# Fitting an antibody Fv to the ClpS adapter

How can one binder cover oily side chains while also satisfying the charges beside them? That is the problem at this site on the ATP-dependent Clp protease adapter protein ClpS from Rhizobiaceae, where helices and loops mix hydrophobic residues with acids and a lysine.

Target sequence: MANDTTLKPTTKPKLERPKLYKVMLLNDDYTPREFVIMVLKAVFRMSEEAGYRVMMTAHKMGTSVVMVAAKDIAETKAQEAVDLAKAADFPLMFITEPEE

Starting antibody Fv: VH: QVQLQQSDAELVKPGASVKISCKASGYTYTSRYMHWAKQKPEQGLEWIGYIDFRNGETKYNEKFKGKATLTADKSSSTAYMQLNSLTSEDSAVYFCKRSVKSHWGQGTTLTVSS VL: DIQMTQSPASLSVSVGETVTITCRASENVKFVVAWYQQKQGKSPQLLVYAALLLGDGVPSRFSGSGSGTQYSLKINSLQSEDFGSYYCQHLGNDPSTFGGGTRLEIK

Modelled complex:
């Protein structure tokens, strides 16, 4: 008889949280401190004080979190910073990884 | 102490080729990129391209593709630019430049005389 | 290609004056701008890189500023050794391009 088994939604739609990504500054021994701080201020809109703390954390721990954002924003900002370092021919590196 | 030393001035005939060298010395940090630029008398600067000492990758201004060939010898820290099929329009001073701290070579004057 | 429109093309000023030279990029170059000084018969020398940072040994009377498409080089309290030609360059896209240059002459 009725195969009017309408496909019921199995569950209520879940509210999906946007997946967030960290932008990470990697320490290196060659890039001048003034350049690192300029990048953090110009690309990531940090205060000079916050930029100094991020730089010092990378120096001490090997890496430092610069920002947390949606994937496209995080990748765009990381690439902007890397391109600026490439133009100046410094090995300064920013990477992205999932926050989880 | 940091220097980019270019080869001597060249006087050549149309149709010839020339190879200009640029040797880097005195650096404590070896940058990857060597750039080249052209400047005709009383004119501005034109970017020719770069070579990456690490992997040999090159990039060229489209105007100079086929005209210029960039190579490098990592062991001697020397970059080379060969210019082919020379005409009077190639008469200029040619500069090499490292990007880190933007040191420039002294320039190599090329005169193509028919 | 990104074009760099540099102005003024020439400038006649006296020692002690403040000078500003500008470059307008045809699109956002995101601070990837350098400024050079060139004396007649000499190689260019770096003044400013990454739009904002002074090169080694460059006097503090020089400064760079700008963002996006508008960048400037400022020379405070001009000295006699500052006369010559000035060029901007973007390095953020292939091909890199130079501005047309600014000849700075003594009045």
């Amino acid at each position: 008889m009725a195969n009017d088994t309408t496909l019921k939604p199995t569950t209520k739609p879940k509210l999906e949280r946007p997946k967030l990504y960290k932008v990470m500054l990697l320490n290196d021994d060659y890039t001048p401190r003034e350049f690192v701080i300029m990048v953090l201020k110009a690309v990531f809109r940090m205060s000079e004080e916050a930029g100094y703390r991020v730089m010092m954390t990378a120096h001490k721990m090997g890496t430092s979190v610069v920002m947390v954002a949606a994937k496209d924003i995080a990748e765009t900002k990381a690439q902007e910073a890397v391109d600026l370092a490439k133009a100046a021919d410094f090995p300064l590196m920013f990477i992205t990884e999932p926050e989880e | 102490q940091v220097q980019l030393q270019q080869s001597d001035a060249e006087l050549v005939k149309p149709g010839a080729s020339v190879k200009i060298s640029c040797k880097a010395s005195g650096y404590t940090y070896t940058s990857r990129y060597m750039h080249w630029a052209k400047q005709k008398p009383e004119q501005g600067l034109e970017w020719i391209g770069y070579i990456d000492f690490r992997n040999g990758e090159t990039k060229y201004n489209e105007k100079f593709k086929g005209k210029a060939t960039l190579t490098a010898d990592k062991s001697s820290s020397t970059a080379y630019m060969q210019l082919n099929s020379l005409t009077s329009e190639d008469s200029a001073v040619y500069f090499c430049k490292r990007s880190v701290k933007s040191h420039w070579g002294q320039g190599t004057t090329l005169t193509v005389s028919s | 290609d990104i074009q760099m429109t540099q102005s003024p093309a020439s400038l006649s000023v006296s020692v002690g004056e403040t000078v500003t030279i500008t470059c307008r990029a045809s699109e956002n170059v995101k601070f990837v701008v350098a400024w050079y000084q060139q004396k007649q018969g000499k190689s260019p020398q770096l003044l400013v890189y990454a739009a904002l940072l002074l090169g080694d040994g460059v006097p503090s009377r020089f400064s760079g500023s700008g963002s996006g498409t508008q960048y400037s080089l400022k020379i405070n309290s001009l000295q006699s050794e500052d006369f010559g030609s000035y060029y901007c360059q973007h390095l953020g896209n292939d091909p890199s391009t130079f501005g047309g240059g600014t000849r700075l002459e003594i009045k």

All structures and effects on binding described here come from computation, not measurement. Numbering runs sequentially along each chain rather than following an antibody scheme. Each mutant is made from, and compared with, the reference, meaning the best design so far.

## 1. Light-chain position 49

How does valine in place of light-chain Tyr49 look for binding?

Result: Very poor; predicted binding deteriorates sharply. This framework tyrosine lies against target Phe35 and Phe90, and the mutant has no dependable pose. Valine is hydrophobic too, but probably too short to replace a ring against these aromatic partners.

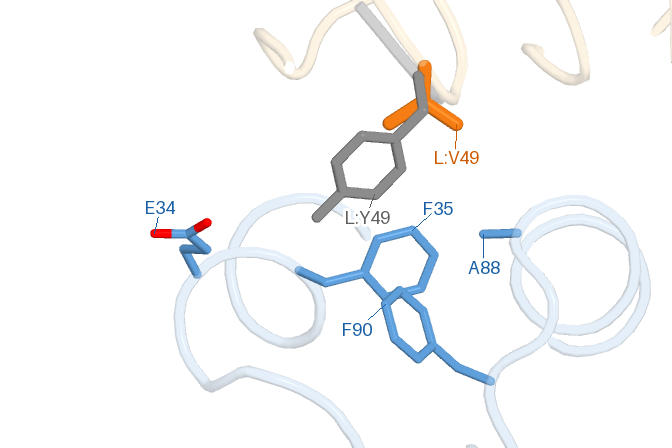
Valine (new, orange) in place of light-chain Tyr49 (old, gray), with target Glu34, Phe35, Ala88 and Phe90 in blue. Throughout, dashed lines are the polar contacts of just the one model drawn; some don't hold up in repeat predictions, and the text doesn't count them.

## 2. Heavy-chain 32 and light-chain 49

With serine in place of heavy-chain Arg32 and histidine in place of light-chain Tyr49, where does the mutant land relative to the reference?

Result: Far below it in the prediction. Arg32, in CDR-H1, makes a backbone hydrogen bond to target Asp89, while Tyr49 meets the target's two phenylalanines. The mutant cannot be placed with confidence. Histidine's smaller, more polar ring may suit that patch poorly, but neither mutation can be blamed individually.

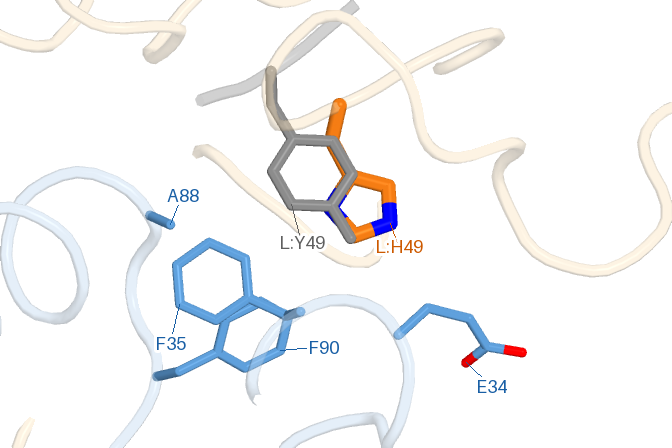
Histidine in place of light-chain Tyr49, with target Glu34, Phe35, Ala88 and Phe90.

## 3. Light-chain position 30

With phenylalanine in place of light-chain Lys30, is binding tightened or loosened?

Result: Greatly loosened, by the look of the model. This CDR-L1 lysine rests against target Glu80 and forms a salt bridge with it. Phenylalanine offers the acid no charged partner, which may be why no reliable complex emerges.

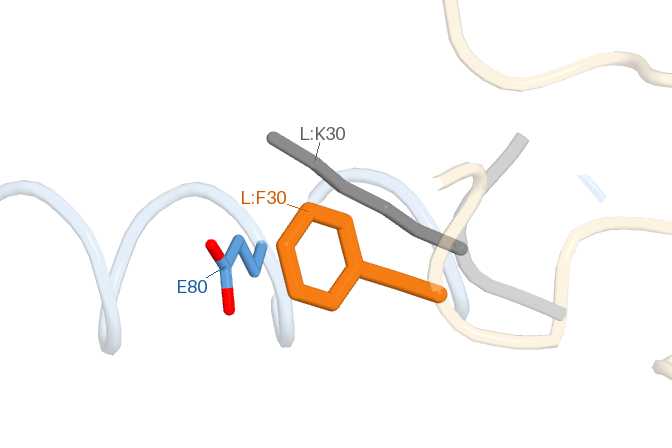
Phenylalanine in place of light-chain Lys30, with target Glu80.

## 4. Heavy-chain position 99

How does tryptophan in place of heavy-chain Ser99 change binding?

Result: It severely erodes predicted binding. The small CDR-H3 serine sits against target Asp89, and with tryptophan the pose becomes uncertain. A rigid double ring probably cannot fit so close to that loop.

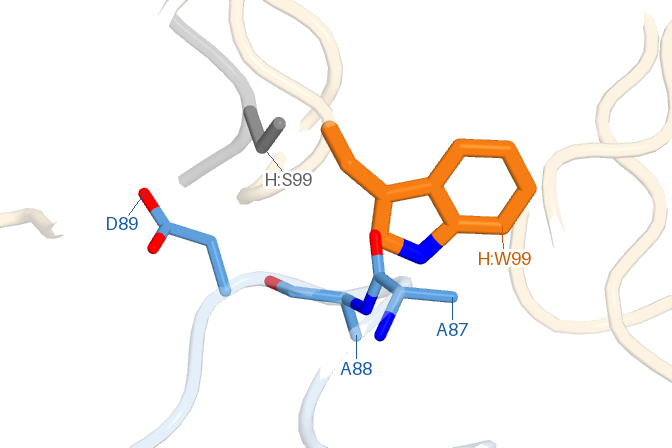
Tryptophan in place of heavy-chain Ser99, with target Ala87, Ala88 and Asp89.

## 5. Heavy-chain position 32

Could tyrosine in place of heavy-chain Arg32 weaken the interaction?

Result: Yes, it is predicted to weaken it greatly. Arg32 bonds to target Asp89 through its backbone, which tyrosine could also do, so that contact does not explain the lack of a convincing pose. Arginine may support the loop's shape or supply useful positive charge near the acid.

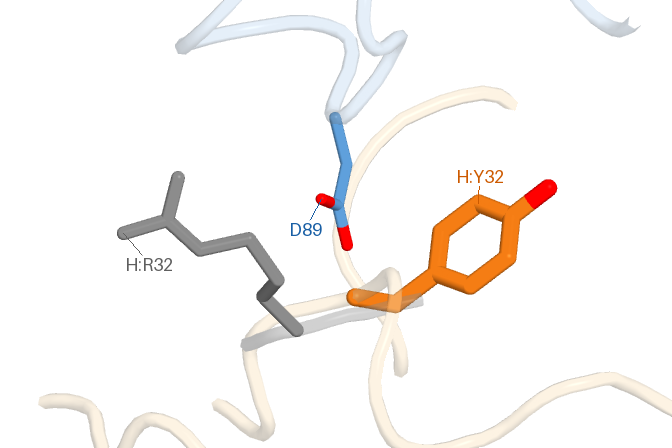
Tyrosine in place of heavy-chain Arg32, laid onto the earlier design's pose, with target Asp89.

## 6. Light-chain position 31

How does tryptophan in place of light-chain Phe31 look for binding?

Result: Promising; predicted binding improves. The CDR-L1 phenylalanine touches target Ala42 and Leu84. Tryptophan keeps both and adds Met38 and Val43, so its broader ring appears to cover this hydrophobic helical surface more fully. The mutant becomes the reference.

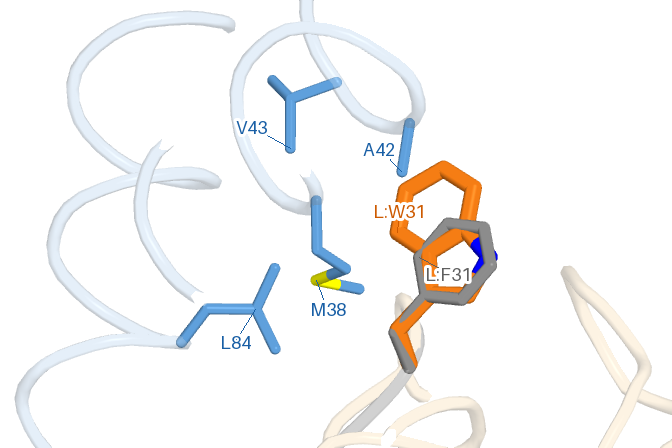
Tryptophan in place of light-chain Phe31, with target Met38, Ala42, Val43 and Leu84.

## 7. Heavy-chain positions 33 and 99

Where does a mutant with phenylalanine in place of heavy-chain Tyr33 and tyrosine in place of heavy-chain Ser99 land?

Result: Far below the reference in predicted binding, with no settled pose. Tyr33, in CDR-H1, lies along target Lys86 and Asp89, and Ser99 also meets Asp89. Crowding at 99 would echo mutant 4, but the loss of Tyr33's hydroxyl cannot be ruled out as a cause.

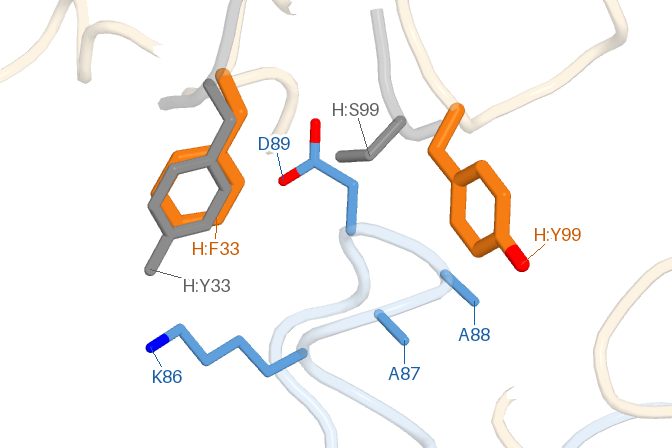
Tyrosine in place of heavy-chain Ser99 and phenylalanine in place of heavy-chain Tyr33, with target Lys86, Ala87, Ala88 and Asp89.

## 8. Light-chain position 49

Does asparagine in place of light-chain Tyr49 tighten or loosen binding?

Result: It loosens it markedly in the prediction. In the current reference, Tyr49 leans on target Phe35, whereas the mutant finds no reliable placement. Both polar asparagine and nonpolar valine fare badly here, suggesting that the large ring is what matters.

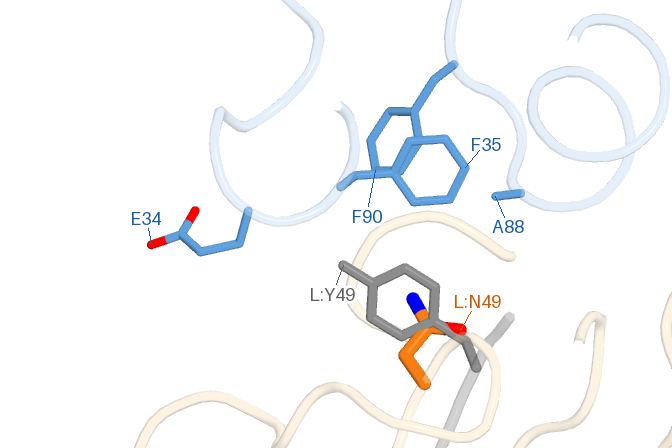
Asparagine in place of light-chain Tyr49, with target Glu34, Phe35, Ala88 and Phe90.

## 9. Light-chain position 93

Briefly, what does valine in place of light-chain Asn93 do to binding?

Result: It erodes computed binding. In the reference, this CDR-L3 asparagine hydrogen-bonds to target Asp83 and Lys86; valine makes no lasting contact. An amide can both donate and accept hydrogen bonds, which probably suits this oppositely charged pair better than a hydrocarbon does.

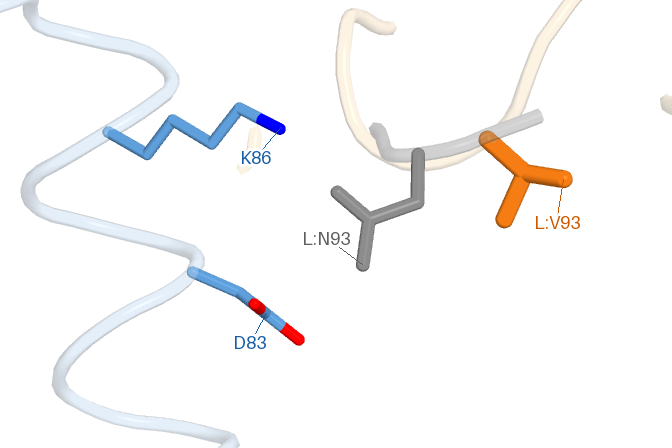
Valine in place of light-chain Asn93, with target Asp83 and Lys86.

## 10. Light-chain position 33

Could leucine in place of light-chain Val33 weaken the interaction?

Result: Unlikely; predicted binding stays similar. Neither side chain at this CDR-L1 position consistently touches the target, so the conservative swap seems to have little to act on. The reference keeps valine.

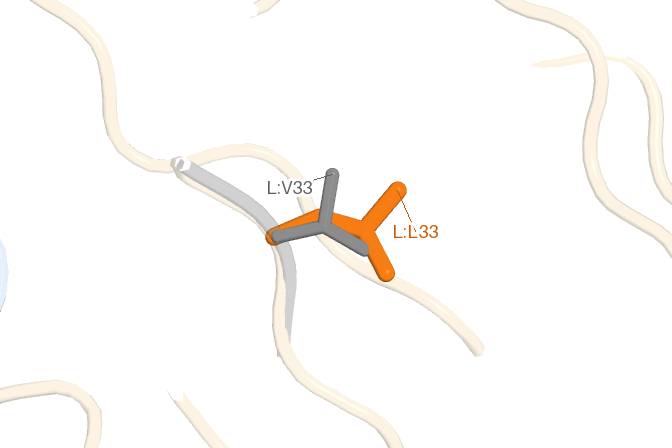
Leucine in place of light-chain Val33, with no target residue close enough to be drawn.

## 11. Light-chain position 32

How does asparagine in place of light-chain Val32 look for binding?

Result: Favorable; modelled binding improves. Both residues at this CDR-L1 position nestle against target Leu84 and Ala87, so the contacts do not explain the gain. A compact polar group may suit the edge of the hydrophobic patch, near target Asp83. This mutant is the new reference.

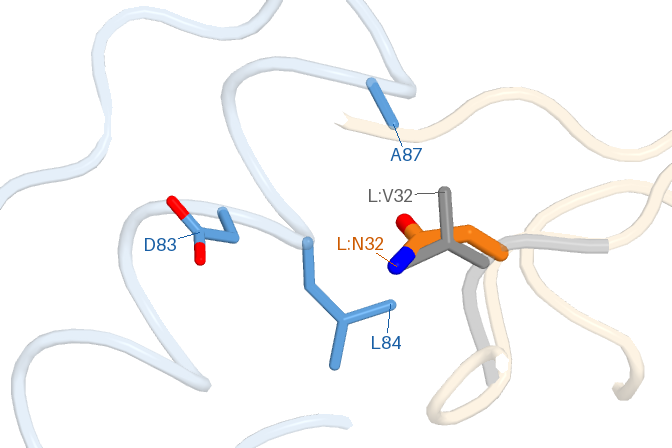
Asparagine in place of light-chain Val32, with target Asp83, Leu84 and Ala87.

## 12. Heavy-chain position 31

Where does asparagine in place of heavy-chain Ser31 put the design relative to the reference?

Result: On par, as predicted binding goes. In the reference this CDR-H1 serine only grazes target Asp89, and asparagine forms a hydrogen bond to it. However, heavy-chain Tyr33 loses its backbone bond to the same residue, so the changes may cancel. Serine stays.

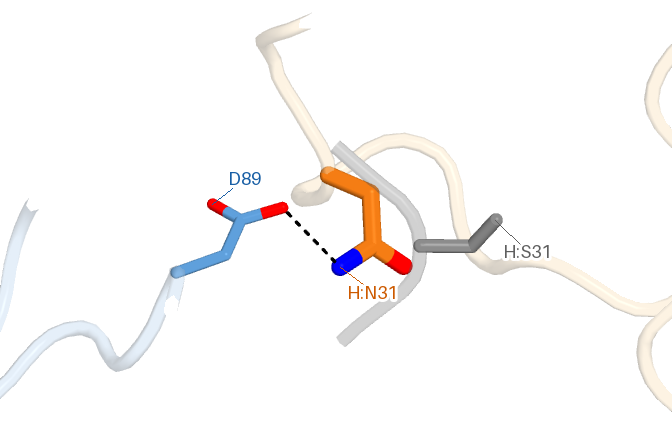
Asparagine in place of heavy-chain Ser31, with target Asp89.

## 13. Light-chain position 32

With tyrosine in place of light-chain Asn32, is binding tightened or loosened?

Result: Much loosened, according to the model. Asparagine fits against target Leu84 and Ala87, but tyrosine leaves the complex without a trustworthy pose. Since valine and asparagine both fit, size is a likelier obstacle than polarity.

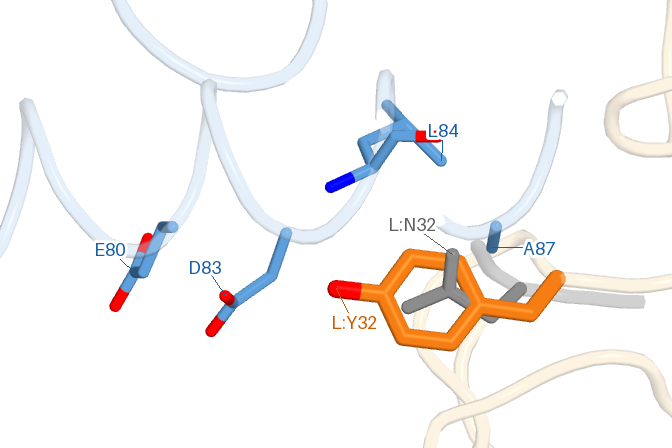
Tyrosine in place of light-chain Asn32, with target Glu80, Asp83, Leu84 and Ala87.

## 14. Heavy-chain position 99

In short, how does leucine in place of heavy-chain Ser99 affect binding?

Result: It leaves predicted binding about as it is. Serine rests on target Asp89, while leucine merely brushes Ala87, Ala88 and Asp89. The position apparently tolerates a moderate, flexible side chain, unlike tryptophan, without rewarding it. Serine is retained.

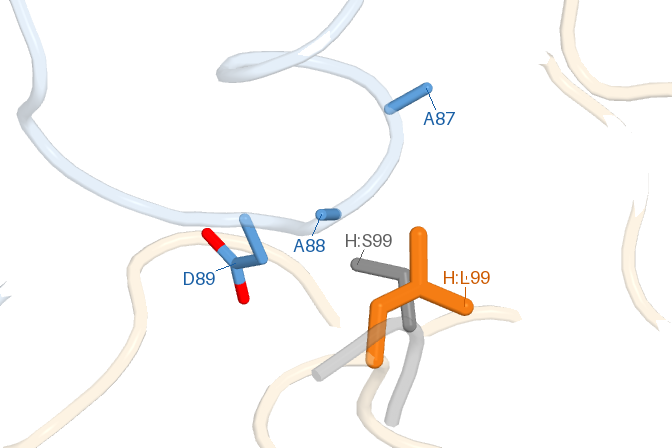
Leucine in place of heavy-chain Ser99, with target Ala87, Ala88 and Asp89.

## 15. Light-chain position 53

Could tyrosine in place of light-chain Leu53 weaken the interaction?

Result: Yes, a large loss is predicted. This CDR-L2 leucine fits against target Phe35 and Met38, and the mutant has no well-defined pose. A longer, flat ring tipped with a hydroxyl probably matches that nonpolar surface less well.

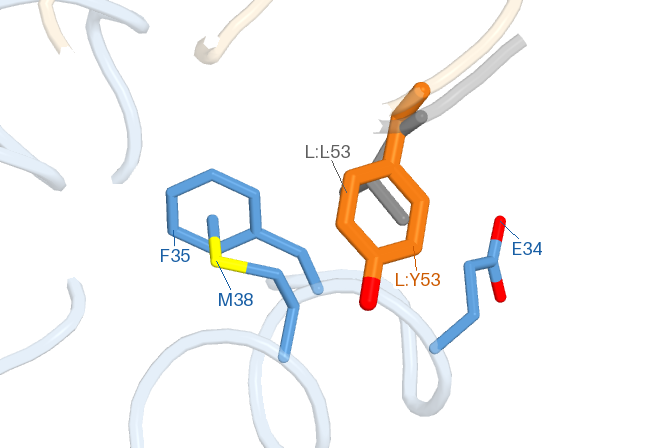
Tyrosine in place of light-chain Leu53, with target Glu34, Phe35 and Met38.

## 16. Heavy-chain positions 29 and 100

How do leucine in place of heavy-chain Tyr29 and alanine in place of heavy-chain Val100 look for binding?

Result: Promising; computed binding improves. In CDR-H1, Tyr29 touches target Tyr30, whereas leucine has no persistent contact. In CDR-H3, alanine keeps valine's contact with target Ala88 and adds a hydrogen bond between their backbones. Heavy-chain Thr30 also gains contact with target Pro91, and heavy-chain Tyr50 gains a hydrogen bond to target Lys86.

Smaller side chains may let the heavy chain settle closer, although neither mutation is tested alone. Both enter the reference.

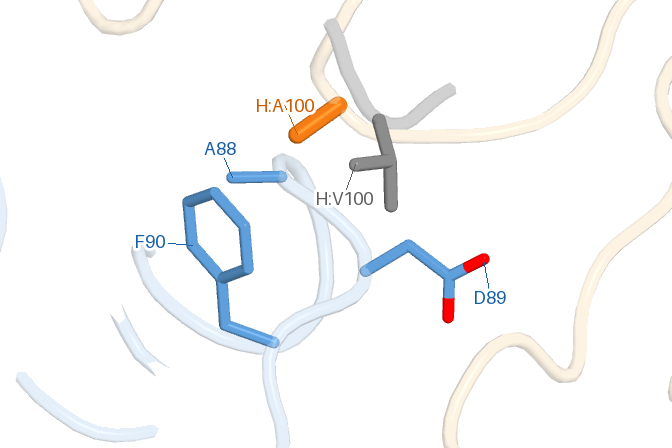
Alanine in place of heavy-chain Val100, with target Ala88, Asp89 and Phe90.

## 17. Heavy-chain position 101

Where does the mutant with tryptophan in place of heavy-chain Lys101 land?

Result: Below the reference in the prediction. This CDR-H3 lysine has no stable target contact, and tryptophan only skims target Ala88. Meanwhile, heavy-chain Tyr50 loses its bond to target Lys86, suggesting that the added bulk shifts the fit for little return. Lysine stays.

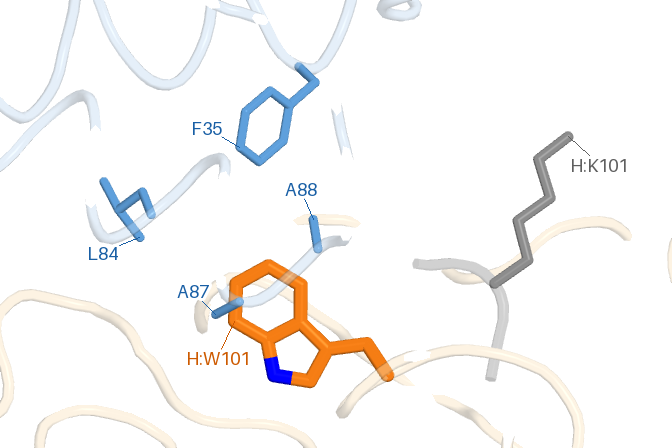
Tryptophan in place of heavy-chain Lys101, the old binder laid onto the new pose, with target Phe35, Leu84, Ala87 and Ala88.

## The resulting design

The best design is mutant 16, which carries light-chain Trp31 and Asn32 and heavy-chain Leu29 and Ala100. Its predicted binding is far better than that of the starting design, and its interface is modelled with confidence.

Final sequences: VH: QVQLQQSDAELVKPGASVKISCKASGYTLTSRYMHWAKQKPEQGLEWIGYIDFRNGETKYNEKFKGKATLTADKSSSTAYMQLNSLTSEDSAVYFCKRSAKSHWGQGTTLTVSS VL: DIQMTQSPASLSVSVGETVTITCRASENVKWNVAWYQQKQGKSPQLLVYAALLLGDGVPSRFSGSGSGTQYSLKINSLQSEDFGSYYCQHLGNDPSTFGGGTRLEIK

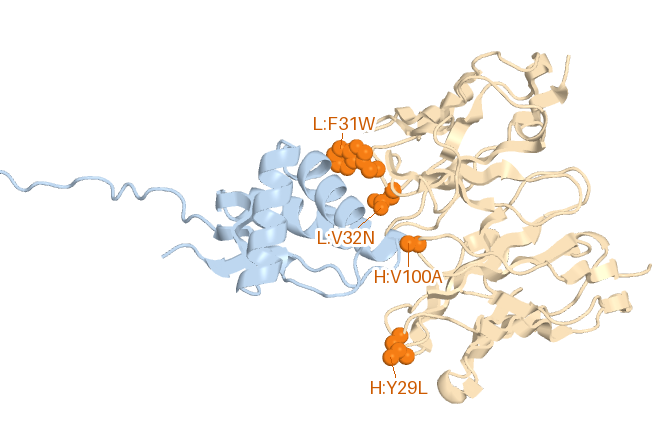
The whole final complex, with the target pale blue, the binder pale orange and side chains that differ from the start as orange spheres.

## What this target wants

On the target's hydrophobic helices, the predictions favor closely matched shapes from the light chain: tryptophan at 31 across Met38, Ala42, Val43 and Leu84, tyrosine at 49 against Phe35 and Phe90, and leucine at 53 against Phe35 and Met38. Nearby, they favor compact asparagine at light-chain 32. They also favor keeping light-chain Lys30 and Asn93 over hydrophobic replacements, although the final model shows neither the lysine's salt bridge nor the asparagine's hydrogen bonds.

Around the target's Asp89 loop, the predictions favor hydrogen bonds and modest bulk. Heavy-chain Ser31 and the backbones of Arg32 and Tyr33 bond to target Asp89, and heavy-chain Tyr50 bonds to target Lys86. Heavy-chain Ala100, favored together with Leu29, pairs its backbone with that of target Ala88.

The predictions weigh against shrinking light-chain Tyr49, and against the aromatic replacements tried at light-chain 30, 32 and 53 and heavy-chain 32, 99 and 101. A larger ring helps only at light-chain 31, where more hydrophobic surface lies within reach.